The target is a RodZ-like C-terminal domain-containing cytoskeleton protein from Rhodospirillaceae.

Target sequence: MLAAQGEARVVLRATSDSWILLRRNGALVVRRLLRKGDVYAVPDAEGLTLSVNESGGVEVYVDGRRASGGGGRNGIHLDPNRLKSGH

Starting nanobody, numbered sequentially along the chain: QVQLQESGGGLVQAGGSLRLSCAASGNISSIKATGWYRQAPGKEREFVAGIFRGGRTSYADSVKGRFTISRDNAKNTVYLQMNSLKPEDTAVYYCAVSFEWILSPDEELDYWGQGTQVTVSS

Here is the predicted structure of the unmutated complex.
Amino acid sequence: MLAAQGEARVVLRATSDSWILLRRNGALVVRRLLRKGDVYAVPDAEGLTLSVNESGGVEVYVDGRRASGGGGRNGIHLDPNRLKSGH
Amino acid sequence: QVQLQESGGGLVQAGGSLRLSCAASGNISSIKATGWYRQAPGKEREFVAGIFRGGRTSYADSVKGRFTISRDNAKNTVYLQMNSLKPEDTAVYYCAVSFEWILSPDEELDYWGQGTQVTVSS
């Protein structure tokens, strides 16, 4: 049991079919289609940014609470402490 | 490879409770998420509840407040506590696991159990 696993503090919920991109330091780490209703946990969210092909297609949750939108659909920082503070 | 064994299904009157179990064996260290799905006769299979490694949970709207998913890591077993059961909860319940950090209503999960019948009578 024991691959290095943290609790996933950040979760994405797709409200419509949406392509997401996760980048760390500009490098693409994840490119994935989320279909409506998919719940995607991001266990190592520090330093990641999220881009979504359509505004509003993905909701971001931190520690179980809906994060306020960071404005727009590109380059949303997923650091848990930034999401909680709105920065 | 992962093997999944569901148990705990049965017949219960409306308002009653059941607890389903999903015991996992094999390559369990790769499991990132476990979900419960159900399929009633003539209907498509639907997501019920899921739990990610680390404990984050998700529920379908139709079961929120009535069902609780939990995990016993020592036994590699995921439970679904079903309270306040209604006839519309009647279905075959399947557990399934994902090697990715995703739970999908579209049933693209990696391994599935054989299912356990839950029947709720009025």

All structures and effects on binding described here come from computer predictions of the complex, and none has been measured.

Round 1. What happens when the starting nanobody receives G54K+L103W?

Result: Predicted affinity decreases sharply. Beforehand, Gly54 in CDR2 grazes target Glu7, and Leu103 in CDR3 shares a backbone hydrogen bond with target Val39. The mutant cannot be placed reliably on the target, so its contacts are unknown, and this round cannot divide the blame between the mutations. The starting design remains the running best.

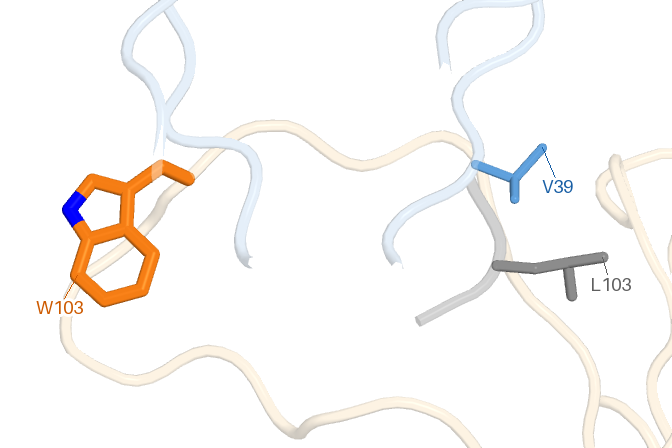
L103W beside target Val39, with the variant laid onto the earlier pose, the old side chain in gray, the new one in orange and the target in blue. Dashes in these pictures mark polar contacts in a single prediction; a bond that most other predictions lack is treated as absent in the text.

Round 2. How does the starting design respond to S104V?

Result: There is a large decrease in predicted affinity. Binder Ser104 hydrogen-bonds to target Asp38, whereas the valine variant has no dependable binding pose. Valine lacks a hydroxyl and would put a branched hydrocarbon beside a carboxylate, which probably explains the loss. Serine stays.

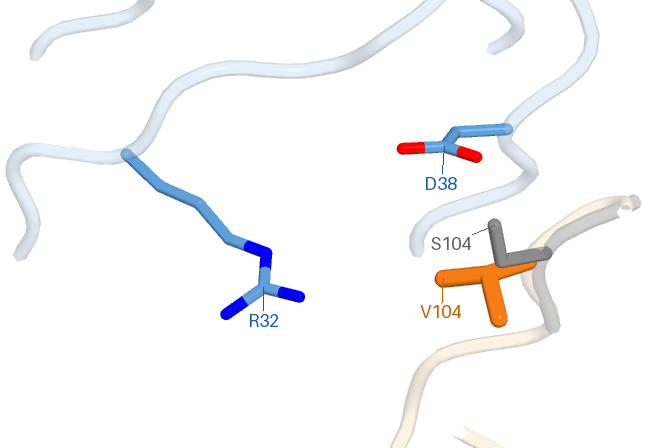
S104V with target Arg32 and Asp38.

Round 3. What does L103Y do by itself?

Result: Predicted affinity decreases greatly, and leucine is retained. With tyrosine, the binder's position becomes uncertain. Tyrosine could in principle make the same backbone bond to target Val39, so the likely difficulty is its ring, which may not fit while the two backbones lie close together.

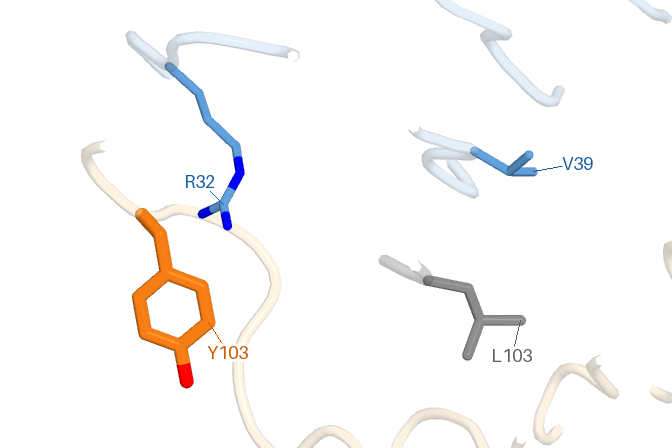
L103Y superimposed on the earlier pose, near target Arg32 and Val39.

Round 4. What follows from D110N, further along CDR3?

Result: Predicted affinity increases, and D110N enters the running best. Neither Asp110 nor Asn110 keeps a steady contact with the target, and binder Trp101 even loses its packing against target Ala8. The mutation removes a negative charge, but the contacts do not explain the gain.

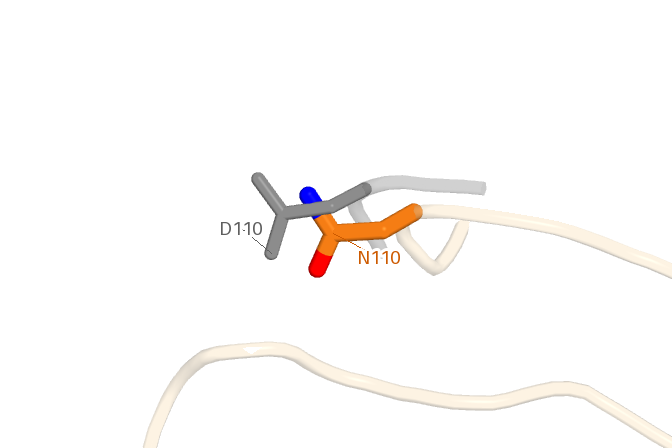
D110N, with no target residue near enough to be drawn.

Round 5. With Asn110 in place, what is the effect of E100R?

Result: Predicted affinity decreases, so Glu100 is kept. This CDR3 glutamate forms a salt bridge with target Arg32, and arginine puts a second positive charge next to that residue. Repulsion is the likely cost, and a new contact between binder framework Phe47 and target Val39 does not appear to make up for it.

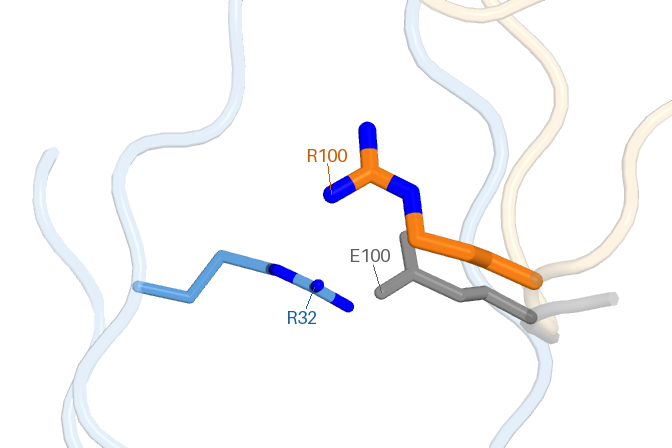
E100R and target Arg32.

Round 6. How does the running best fare with F99R+W101G?

Result: The pair decreases predicted affinity steeply and is dropped. Binder Phe99 has no lasting target contact, but Trp101 lies against target Ala41 and Pro43 and makes a backbone hydrogen bond with Ala41. No trustworthy complex emerges for the mutant. Glycine removes the ring and may loosen the loop, although Arg99 could also contribute.

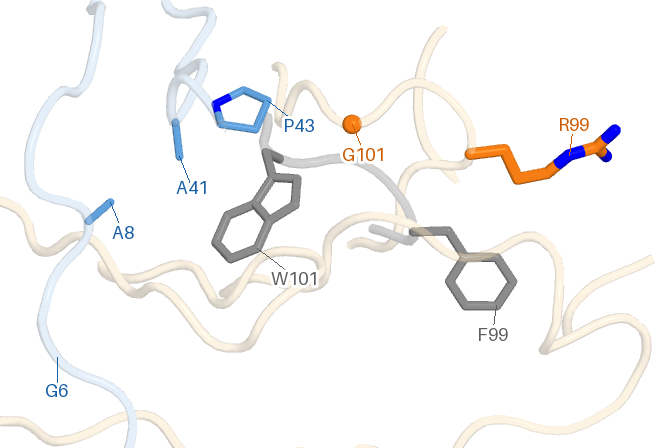
F99R+W101G with target Gly6, Ala8, Ala41 and Pro43.

Round 7. What comes of replacing two CDR3 acids through E100Q+D106M?

Result: Predicted affinity increases, and both mutations are carried forward. Binder Gln100 holds target Arg32 through a hydrogen bond in place of the salt bridge. Where Asp106 only brushes target Lys36, Met106 rests against target Arg35, and binder Phe47 gains contact with target Val39. A neutral polar partner seems sufficient for Arg32, and methionine may suit the hydrocarbon stretch of Arg35, but neither mutation can be credited alone.

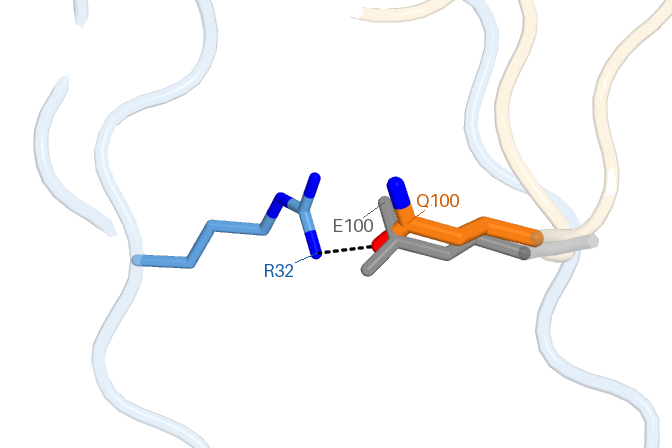
E100Q beside target Arg32.

Round 8. What does L103W do alone in this running best?

Result: A large decrease in predicted affinity follows, and Leu103 stays. Leucine pairs its backbone with target Val39, while the tryptophan variant finds no well-defined pose. Here tryptophan is harmful without G54K. Taken with L103Y, this suggests that bulky aromatic rings interfere with the backbone pairing.

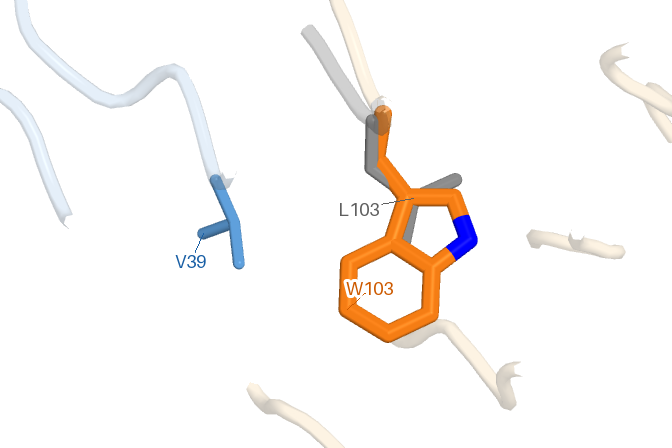
L103W next to target Val39.

Round 9. How does S58M in CDR2 affect the design?

Result: It increases predicted affinity and joins the running best. The short Ser58 scarcely reaches target Val11 and Val39, whereas Met58 settles against both and against target Tyr61. These strand residues offer a largely nonpolar patch, which a longer, flexible, hydrophobic side chain probably covers better.

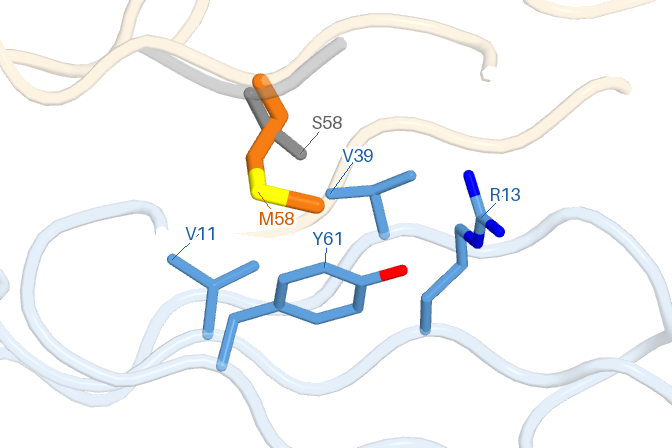
S58M among target Val11, Arg13, Val39 and Tyr61.

Round 10. What is the outcome of Q100V+L109Y?

Result: Predicted affinity decreases markedly, and neither mutation is kept. Binder Gln100 hydrogen-bonds to target Arg32, but Val100 has no persistent target contact. Binder Tyr109 packs against Arg32, which Leu109 only skims. Packing may be a poor substitute for a polar partner to this arginine, though either mutation could be responsible.

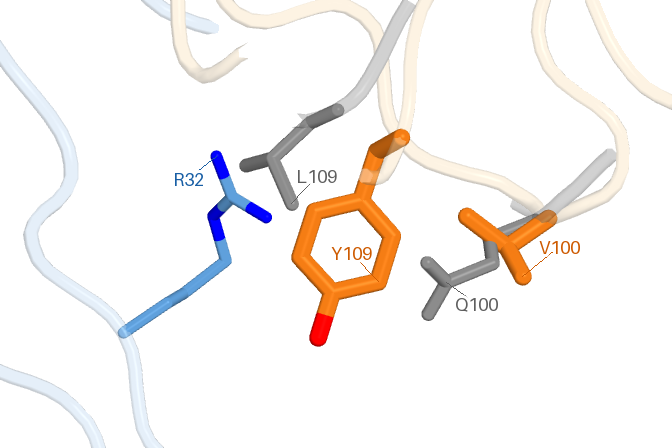
Q100V+L109Y around target Arg32, with the old binder laid onto the new pose.

Round 11. What happens with the single mutation W101V?

Result: The decrease in predicted affinity is large, and the running best is unchanged. Binder Trp101 covers target Ala41 and Pro43 and bonds to the backbone of Ala41. With valine, no reliable arrangement is found. Being hydrophobic is apparently not enough here, and the breadth of the indole ring probably matters.

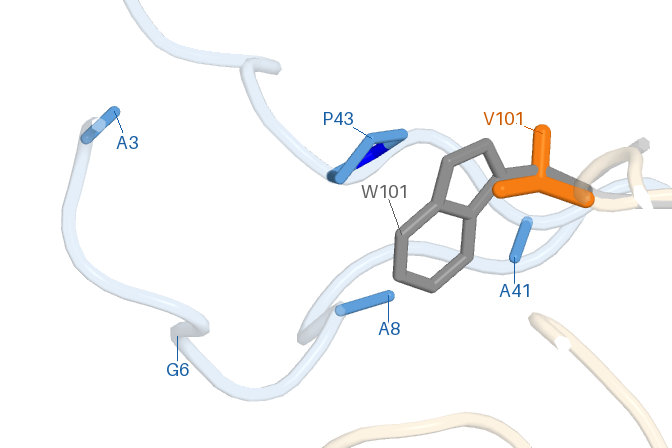
W101V with target Ala3, Gly6, Ala8, Ala41 and Pro43.

Round 12. How does the design respond to T34S+P105L?

Result: Predicted affinity increases, making this the running best. Binder position 34 in CDR1 has no steady target contact as either threonine or serine. Binder Pro105 sits against target Gly37, while Leu105 only lightly touches target Asp38. Replacing proline could let the loop relax, but the contacts offer no clear explanation and the two effects are not separated.

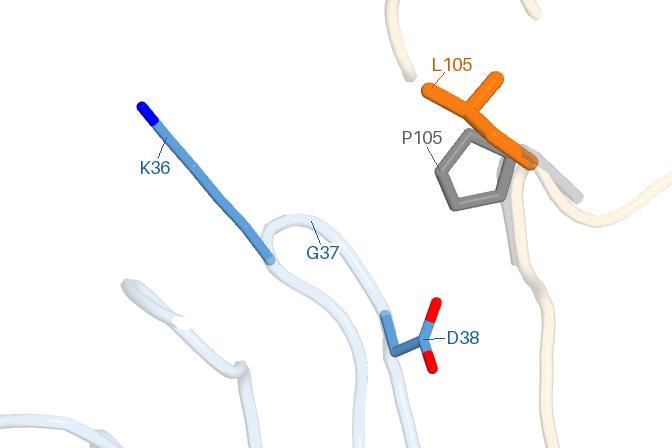
P105L near target Lys36, Gly37 and Asp38.

Round 13. What does F52I+L105N do to that design?

Result: Predicted affinity decreases heavily, and the pair is discarded. Binder Phe52 presses against target Val39 and Ala41, while Leu105 has only its marginal contact with target Asp38. The mutant's placement is too uncertain to read contacts from. Isoleucine may cover the nonpolar patch less well than a flat ring, but a cost from Asn105 cannot be excluded.

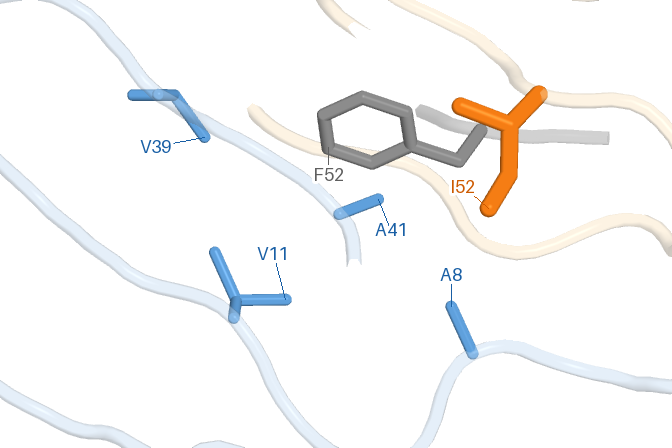
F52I with target Ala8, Val11, Val39 and Ala41.

Round 14. What is the effect of R53Y+L103Y?

Result: These mutations greatly decrease predicted affinity and are not retained. In the running best, Arg53 skirts target Gly6, Glu7 and Ala8, and Leu103 keeps its backbone bond to target Val39. The variant has no convincing pose. Since L103Y alone is damaging in round 3, it may account for this loss too, leaving the effect of Tyr53 unknown.

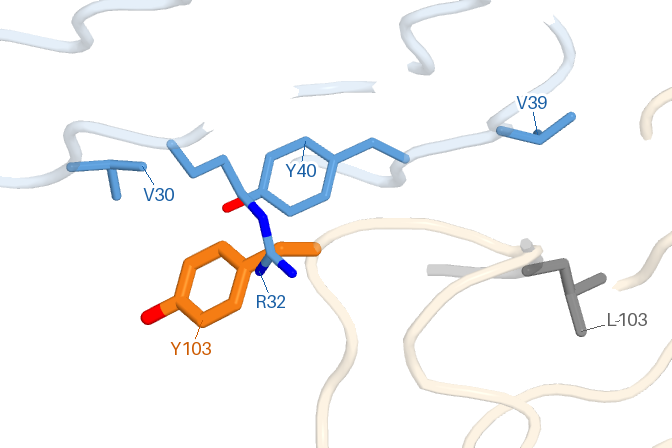
L103Y overlaid on the earlier pose, with target Val30, Arg32, Val39 and Tyr40.

Round 15. How does F52H+I102K compare with the running best?

Result: Predicted affinity decreases by a wide margin, so both original residues stay. Binder Phe52 contacts target Val39 and Ala41, and Ile102 lies against target Asp38 and Tyr40. The mutant cannot be positioned with confidence. Both mutations put a more polar side chain where a nonpolar one packs, a plausible cost at either site, even with an acid near the new lysine.

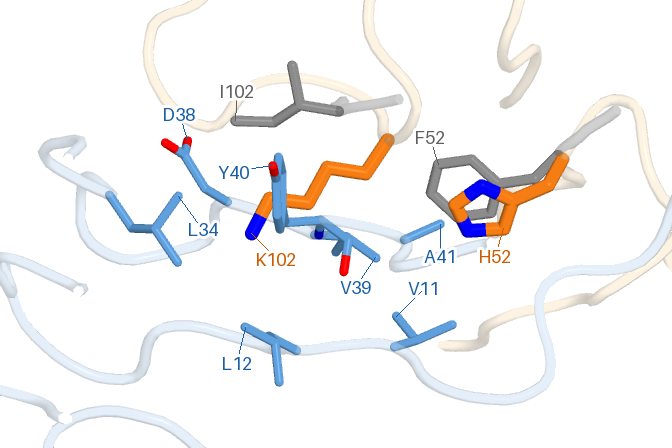
F52H+I102K laid onto the earlier pose, with target residues including Asp38, Val39, Tyr40 and Ala41.

Round 16. What does W101V do now that the binder carries Ser34 and Leu105?

Result: Once again, predicted affinity decreases sharply, and tryptophan is kept. In this background Trp101 touches target Ala8 as well as Ala41 and Pro43, and retains its backbone bond to Ala41. Valine again leaves the pose unresolved, supporting the idea that this site needs a broad side chain.

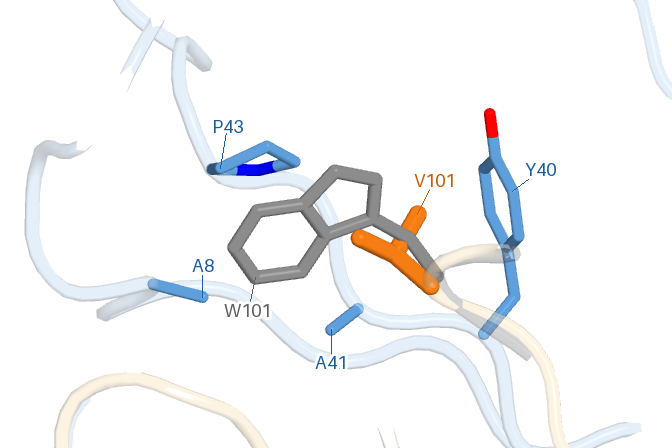
W101V beside target Ala8, Tyr40, Ala41 and Pro43.

The overall best is the design from round 12, which carries T34S+S58M+E100Q+P105L+D106M+D110N. Its predicted affinity is far higher than that of the starting nanobody, and its interface is modelled with confidence.

Final sequence: QVQLQESGGGLVQAGGSLRLSCAASGNISSIKASGWYRQAPGKEREFVAGIFRGGRTMYADSVKGRFTISRDNAKNTVYLQMNSLKPEDTAVYYCAVSFQWILSLMEELNYWGQGTQVTVSS

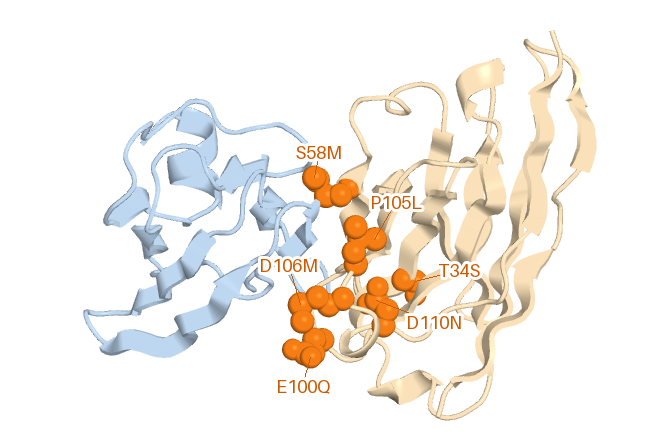
The whole final complex, with the target in pale blue, the binder in pale orange and the side chains that differ from the start as orange spheres.

For this target, the predictions favor a CDR3 that runs alongside a target strand, with binder Trp101 and Leu103 making backbone hydrogen bonds to target Ala41 and Val39, respectively. Single mutations support a broad ring at 101, leucine over large aromatics at 103, and a small hydrogen-bonding residue at 104 for target Asp38. Binder position 100 appears to need a polar partner for target Arg32, either glutamine or glutamate. Binder Ile102 adds packing against target Asp38 and Tyr40, and Met106 against target Arg35, though neither position is tested alone.

Outside CDR3, the predictions favor hydrophobic cover around target Val39, supplied by binder Phe47, Phe52 and Met58, with the clearest evidence for methionine. Charge pairs, untested by mutation, complete the modelled interface: binder Arg56 with target Glu7 and Asp63, and binder Asp61 with target Arg13. The changes to avoid in the binder, according to these predictions, are a positive charge at 100, a small residue at 101, a bulky aromatic at 103 and a nonpolar replacement such as valine at 104.